The target was a deazaflavin-dependent oxidoreductase of the nitroreductase family, from the Terrabacteria group.

Target sequence: MPVIELTTIGRKSGQERAVLLTSPLQEGDTLVVVASRGGDDHHPAWYLNLVQNPQVGVVLKGQPKQQMTARVATSAERERMWPTVTATYKGYAGYQSKTDREIPLVLLEPIS

Starting nanobody binder, numbered sequentially along the chain: QVQLVESGGGLVQAGDSLRLACAASGITFSTYSMGWFRQAPGKEREYIARILSDGVETYYADSVKGRYTISRDNAKNTAYLQMNSLKPEDTANYYCAAQAWVTIGGSASLRNYWGQGTQVTVSS

Co-folded model of the target and the binder:
Amino acid sequence: MPVIELTTIGRKSGQERAVLLTSPLQEGDTLVVVASRGGDDHHPAWYLNLVQNPQVGVVLKGQPKQQMTARVATSAERERMWPTVTATYKGYAGYQSKTDREIPLVLLEPIS
Amino acid sequence: QVQLVESGGGLVQAGDSLRLACAASGITFSTYSMGWFRQAPGKEREYIARILSDGVETYYADSVKGRYTISRDNAKNTAYLQMNSLKPEDTANYYCAAQAWVTIGGSASLRNYWGQGTQVTVSS
Repeated sequence: MPVIELTTIGRKSGQERAVLLTSPLQEGDTLVVVASRGGDDHHPAWYLNLVQNPQVGVVLKGQPKQQMTARVATSAERERMWPTVTATYKGYAGYQSKTDREIPLVLLEPIS
Repeated sequence: QVQLVESGGGLVQAGDSLRLACAASGITFSTYSMGWFRQAPGKEREYIARILSDGVETYYADSVKGRYTISRDNAKNTAYLQMNSLKPEDTANYYCAAQAWVTIGGSASLRNYWGQGTQVTVSS
């Protein structure tokens, strides 16, 4: 699983907020990340930030920061992707079992 | 020098409408996303509306959905916030922001500019 640095615009502050995430699935140049927060009942702050402002910065190992557009996976996309996500790292299934919140998948898409 | 200058604030009655403007200079406005946020005394800052550079994609905080409309006029380098059905709870200092990711030397960097704010007071 590649590690990325995701930079979002804080939904309260309007300032840069950075977090390190793993991407358990890539489809072409699209990176999929998981808003698991270790199975917490609340969404992680970076997820709430990108729902409000989907223009994000992404650093992938050995590459400069690039602008990407964040999008929440649809129910159909999540159903399709979840088996691969949990096969890549079984801990995500464990996180999902800890909460009634459906843990979102987020697609980080290249700027077209 | 980049400047964002808000205008259109003032004192209004509950139920009234008000339109804020944010005039930008010193940037290539058409490449920036424009946003509005507000801060009431003793409260945390709230990022309430955003419009992308294309003028089509918008987002609103739940607290203002259905009452506020963000827009932009790229020919005038100006963003607007139409505020309808105003409530005393909407009393705050309103700030505009301009944000763009700019690639310099192959690396994206966030440009993030702020206005000085305009006061909106809604009396009951």

Every structure and effect reported here came from computational prediction, not from measurement.

## Trial 1: G106T/A108P/L110F

With G106T/A108P/L110F in CDR3, the binder was predicted to bind far worse. Its A108 had shared a backbone hydrogen bond with target K65, L110 had rested on target I9 and E16, and G106 had grazed target P64 and K65. The variant could not be placed reliably. Proline lacks an amide hydrogen and may have upset the backbone pairing, though any of the edits could have been responsible.

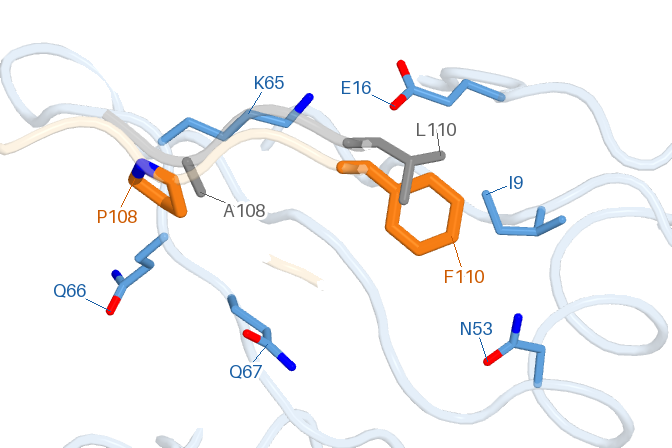
A108P and L110F near target I9, E16 and K65, with old side chains gray, new ones orange and target residues blue. Dashes in these pictures mark polar contacts in a single prediction; some don't hold up in repeat predictions, and the text doesn't count them.

## Trial 2: R50Q

The R50Q variant was expected to lose much of its affinity. In CDR2, R50 had hydrogen-bonded to the backbone of target Q52 and leaned on P54. Glutamine, shorter and uncharged, left no dependable binding position, suggesting that arginine's reach or charge mattered here.

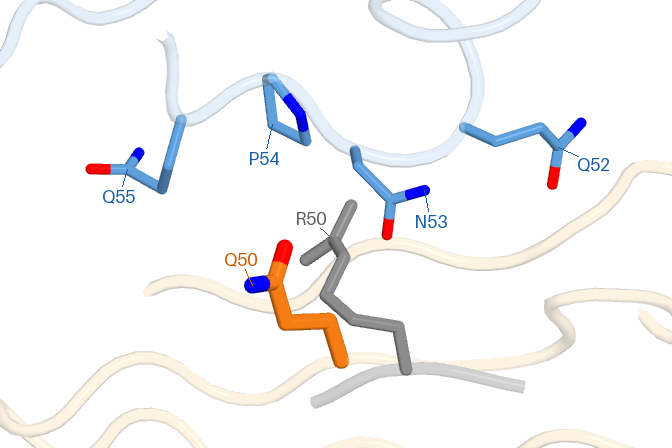
R50Q beside target Q52 and P54.

## Trial 3: Q99H/W101Y/N112Q

For Q99H/W101Y/N112Q, modelled binding was far weaker than the baseline's. The binder's W101 had covered target T7, Q55, V56, G57, K65 and Q67, and hydrogen-bonded to the Q55 backbone. Its Q99 had bonded to target N53, and N112 to the backbone of target G14. With all three changed, the complex became uncertain. Losing the broad tryptophan ring was one plausible cause.

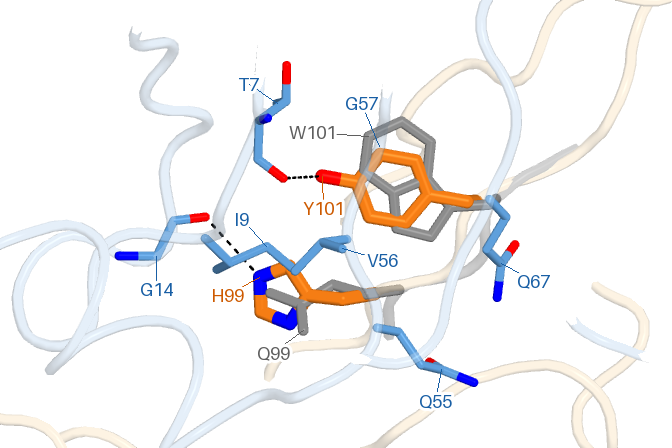
W101Y and Q99H among target T7, I9, Q55 and V56.

## Trial 4: S109R

The S109R variant was a better predicted binder than the baseline. Neither side chain at this CDR3 position touched the target consistently, and the binder actually lost contacts elsewhere, including Y47's backbone bond with target R11. The contacts did not explain the gain. This variant became the baseline.

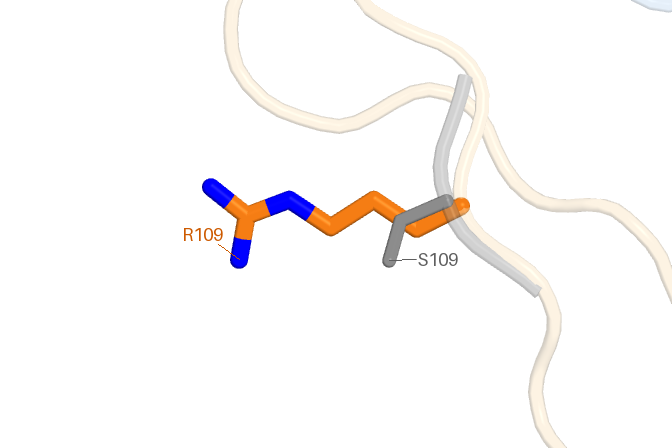
S109R, with no target residue close enough to draw.

## Trial 5: Q99F/G106D/N112S

With Q99F/G106D/N112S, the binder was expected to bind worse. In the baseline, Q99 lay against target I9, both Q99 and N112 hydrogen-bonded to the backbone of target G14, and G106 skimmed target P64 and K65. Phenylalanine could not make glutamine's bond, but without a trustworthy structure the loss could not be assigned to one edit.

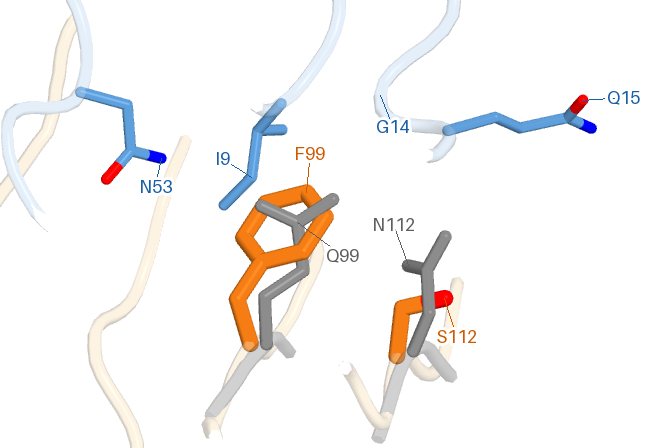
Q99F and N112S near target I9 and G14.

## Trial 6: E57V/Y59F/W101T

The E57V/Y59F/W101T variant was predicted to suffer a large drop in affinity. In CDR2, E57 had only brushed target P54, while Y59 had rested on Q52 and P54. No reliable arrangement emerged. Threonine is much too small to cover tryptophan's patch, which made W101T the likeliest suspect.

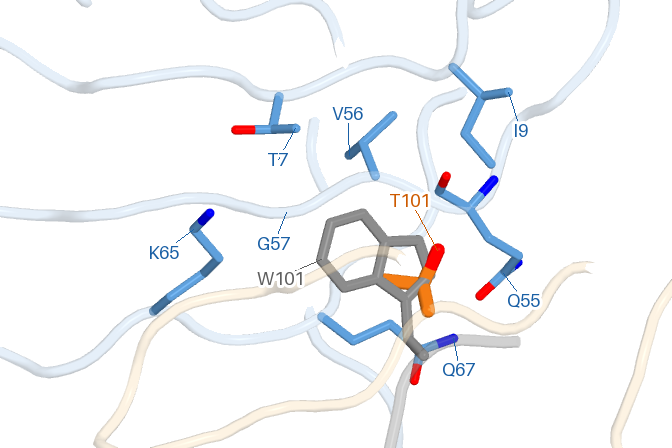
W101T laid onto the earlier design's pose, near target T7, Q55, V56 and G57.

## Trial 7: I104V

For I104V, computed binding was on par with the baseline's. Neither residue at this CDR3 position made lasting contact with the target, so removing one carbon apparently cost little. The baseline kept I104.

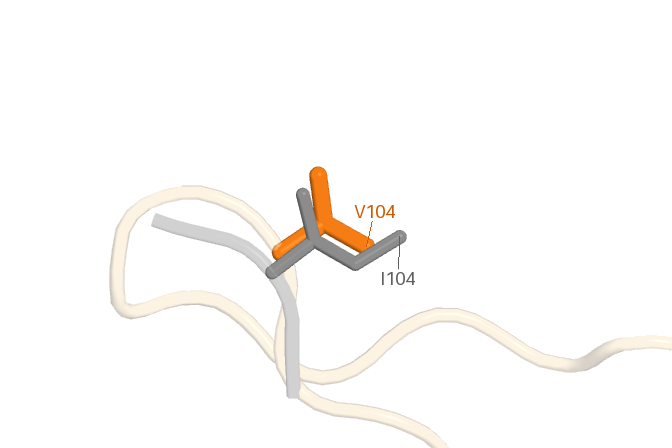
I104V, with no target residue within drawing range.

## Trial 8: Y59L/Q99F/A108V

The Y59L/Q99F/A108V variant was a better binder in the predictions, and all three edits were carried forward. The binder's L59 sat against target V51 and Q52, where tyrosine had met Q52 and P54. F99 gave up glutamine's hydrogen bond and lay against target I9 and G14, a reasonable setting for a nonpolar ring. V108 preserved alanine's backbone bond with target K65 and its contacts with K65, Q66 and Q67.

Elsewhere, the binder's R109 gained a salt bridge with target E16, W101 also reached E16, and S107 bonded to the target's K65 backbone. Framework residues F37, R45 and Y47 lost contacts with target G14, S13 and R11, respectively. The interface seemed to shift toward CDR3, though no single edit could take the credit.

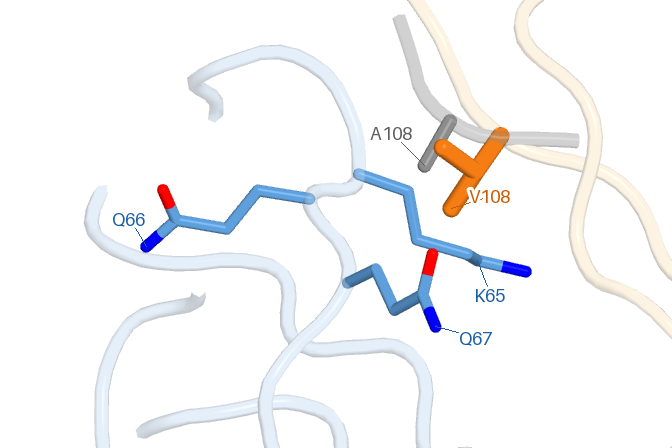
A108V alongside target K65, Q66 and Q67.

## Trial 9: R50V/L59M/W101F

With R50V/L59M/W101F, the binder was predicted to bind far worse, and its position became doubtful. L59 had touched target V51 and Q52. Valine could not supply R50's hydrogen bond to the target's Q52 backbone, nor phenylalanine W101's bond to the Q55 backbone. Either loss might have been enough.

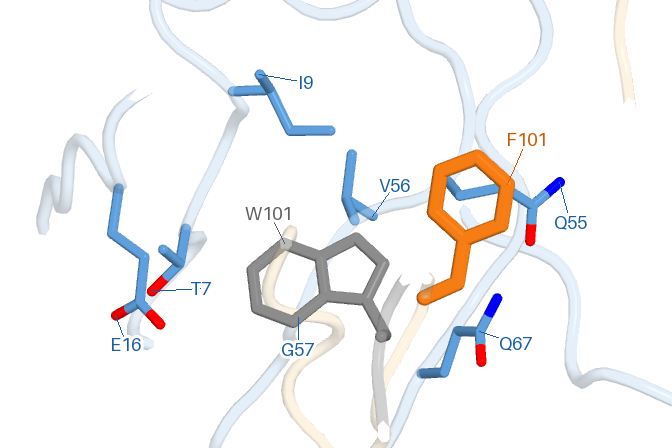
W101F superimposed on the earlier design's pose, near target T7, E16, Q55 and V56.

## Trial 10: L52V/F99S/L110E

The L52V/F99S/L110E variant was expected to lose affinity heavily. The binder's L52 had rested on target P54, while F99 and L110 both touched target I9. No convincing complex formed. The edits probably stripped nonpolar cover from I9, and glutamate at 110 may also have been repelled by target E16.

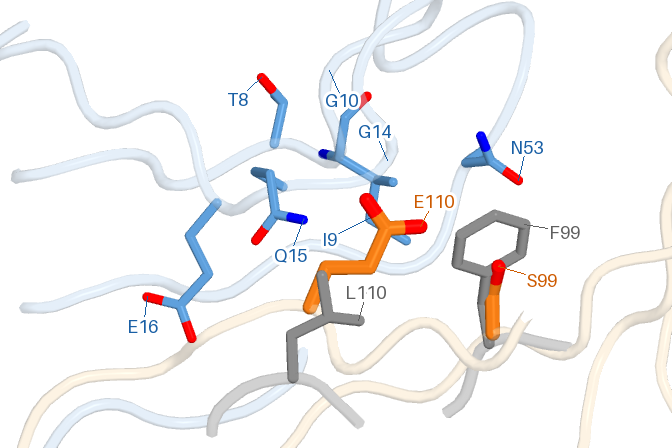
L110E and F99S laid onto the earlier design's pose, near target I9, G14 and E16.

## Trial 11: T103R

For T103R, modelled binding was about as strong as the baseline's. Threonine had made no regular contact, whereas the longer arginine hydrogen-bonded to target Q66, as did the backbone of binder G106. Exposed hydrogen bonds compete with water, which may explain why they added so little. The baseline stayed unchanged.

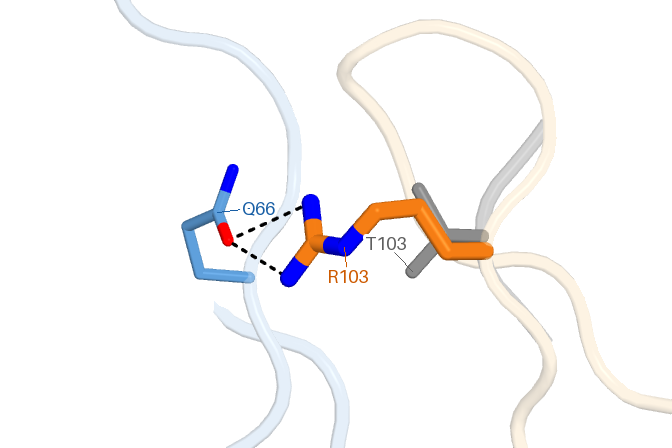
T103R beside target Q66.

## Trial 12: W101M/V108I/R109N

The W101M/V108I/R109N variant was a far worse predicted binder, with no settled position on the target. Methionine lacked W101's flat ring and hydrogen-bond donor, and asparagine could not keep R109's salt bridge to target E16. Isoleucine also added bulk where V108 met target K65, Q66 and Q67. These possible costs could not be separated.

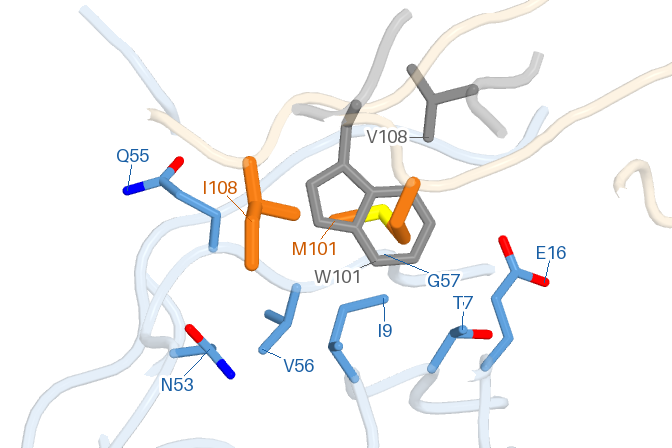
W101M and V108I, with target T7, E16, Q55 and V56 among the residues drawn.

## Trial 13: V56I/L59Y/I104T

With V56I/L59Y/I104T, the binder was expected to bind far worse, and it could not be positioned with confidence. Of the three binder residues, only L59 had consistently touched the target, at V51 and Q52. Tyrosine had been accommodated there earlier, so it may have suited the altered interface less well, but the contacts left the cause open.

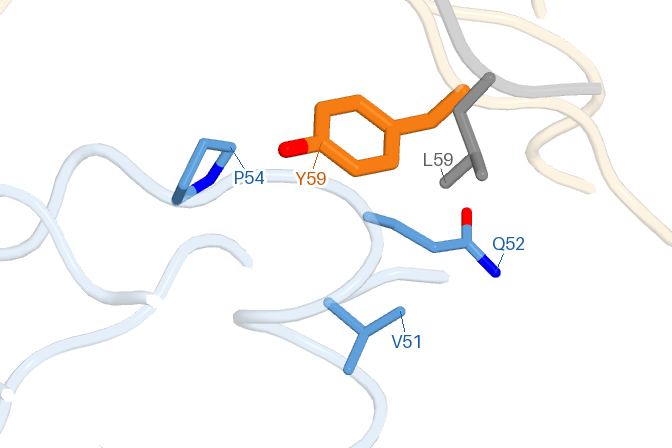
L59Y near target V51, Q52 and P54.

## Trial 14: L52H/L59M/V108N

The L52H/L59M/V108N variant was predicted to give up a great deal of affinity. The binder's L52 had met target P54, L59 had met V51 and Q52, and V108 had lain along K65 to Q67. The new complex was too uncertain to interpret. Polar histidine and asparagine may have been poor substitutes at these packing positions.

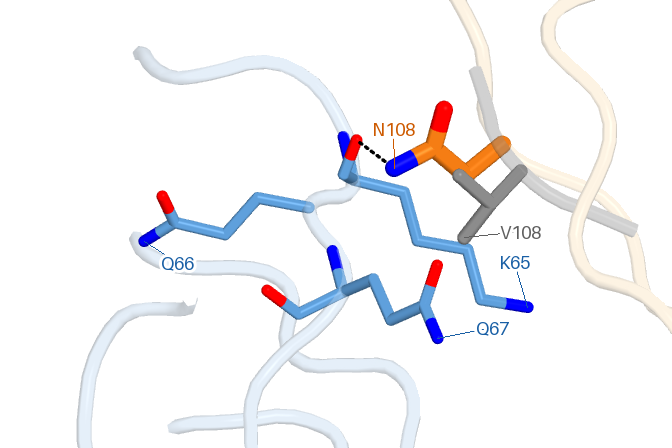
V108N next to target K65, Q66 and Q67.

## Trial 15: G105Y

For G105Y, computed binding roughly matched the baseline's. Neither glycine nor the much larger tyrosine engaged the target steadily, suggesting spare room at this point in CDR3. The edit was not kept.

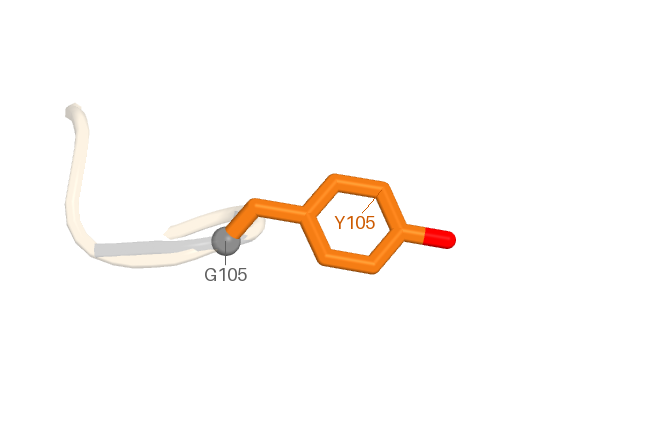
G105Y, with no target residue near enough to show.

## Trial 16: G106M/S107Y/R109N

The G106M/S107Y/R109N variant was a far worse binder by prediction, and its placement was unreliable. The binder's G106 had grazed target P64 and K65, and S107 had bonded to the K65 backbone. Two bulky replacements may have crowded that stretch, while R109N again removed the salt bridge to target E16.

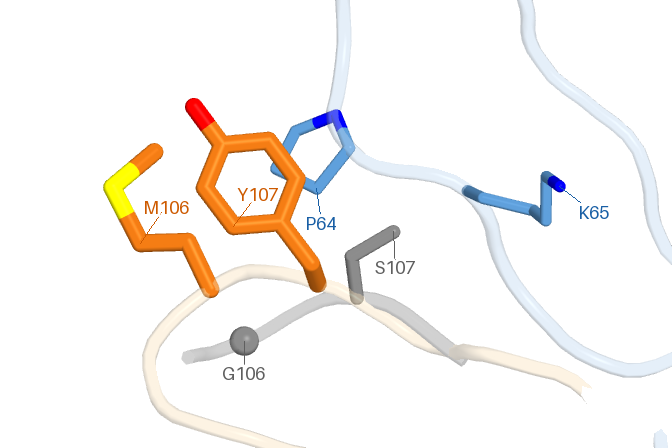
G106M and S107Y near target P64 and K65.

## Trial 17: T103R/G106D/N112S

With T103R/G106D/N112S, the binder was predicted to bind better, and this became the baseline. Its R103 again added a hydrogen bond to target Q66. D106 rested against target P64, which glycine had only skimmed, and bonded to Q66 through its backbone. S112 preserved asparagine's bond to the target's G14 backbone.

T103R alone had made little difference, and the other two edits had accompanied a predicted loss in trial 5. Their value therefore seemed to depend on the surrounding sequence.

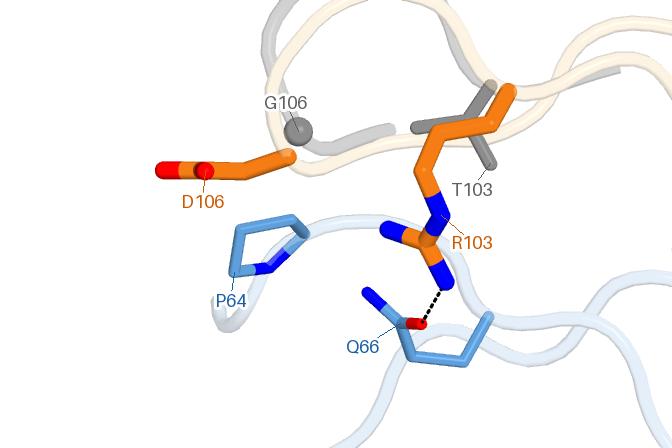
G106D and T103R beside target P64 and Q66.

## Trial 18: V56I

The V56I variant was expected to keep about the baseline's affinity, and was not adopted. Neither residue at this CDR2 position held a contact with the target. This hinted that the loss in trial 13 involved L59Y or I104T.

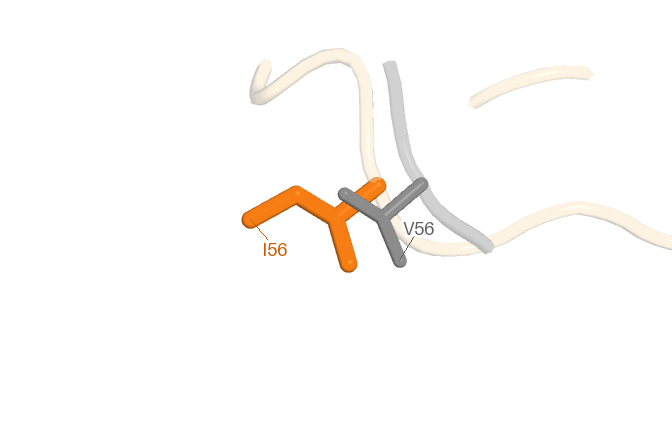
V56I, with no target residue close enough to appear.

## What the predictions favored

The best design came from trial 17 and carried Y59L/Q99F/T103R/G106D/A108V/S109R/N112S. Its modelled interface was confident, and its predicted binding was far better than the starting design's.

Final sequence: QVQLVESGGGLVQAGDSLRLACAASGITFSTYSMGWFRQAPGKEREYIARILSDGVETLYADSVKGRYTISRDNAKNTAYLQMNSLKPEDTANYYCAAFAWVRIGDSVRLRSYWGQGTQVTVSS

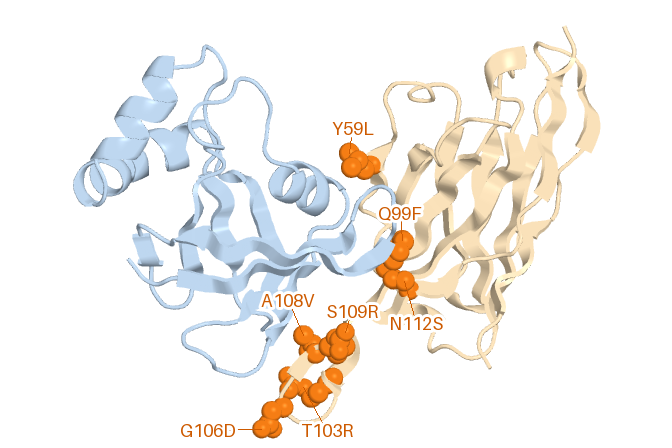
The final complex, with the target pale blue, the binder pale orange and side chains that differ from the start as orange spheres.

The predictions favored a binder that gripped mainly through CDR3. At its center was W101, spread across target T7, E16, Q55 to G57 and Q67. Beside it, nonpolar F99 and L110 covered target I9. A compact V108 paired its backbone with target K65, while R103, D106 and S107 lined target P64 to Q66. R109 supplied a positive charge for target E16, despite lying near K65, and a small polar residue at 112 bonded to the target's G14 backbone.

Outside CDR3, the favored design used R50 to reach the backbone of target Q52, leucines at 52 and 59 against target P54, V51 and Q52, and framework E44 opposite target K12.

The predictions argued most directly against replacing the binder's R50. Every replacement of W101 or L110, and both R109N variants, also fared badly, as did proline or asparagine at 108, though always alongside other edits. The single edits at binder positions 56, 104 and 105, away from the target, made little predicted difference.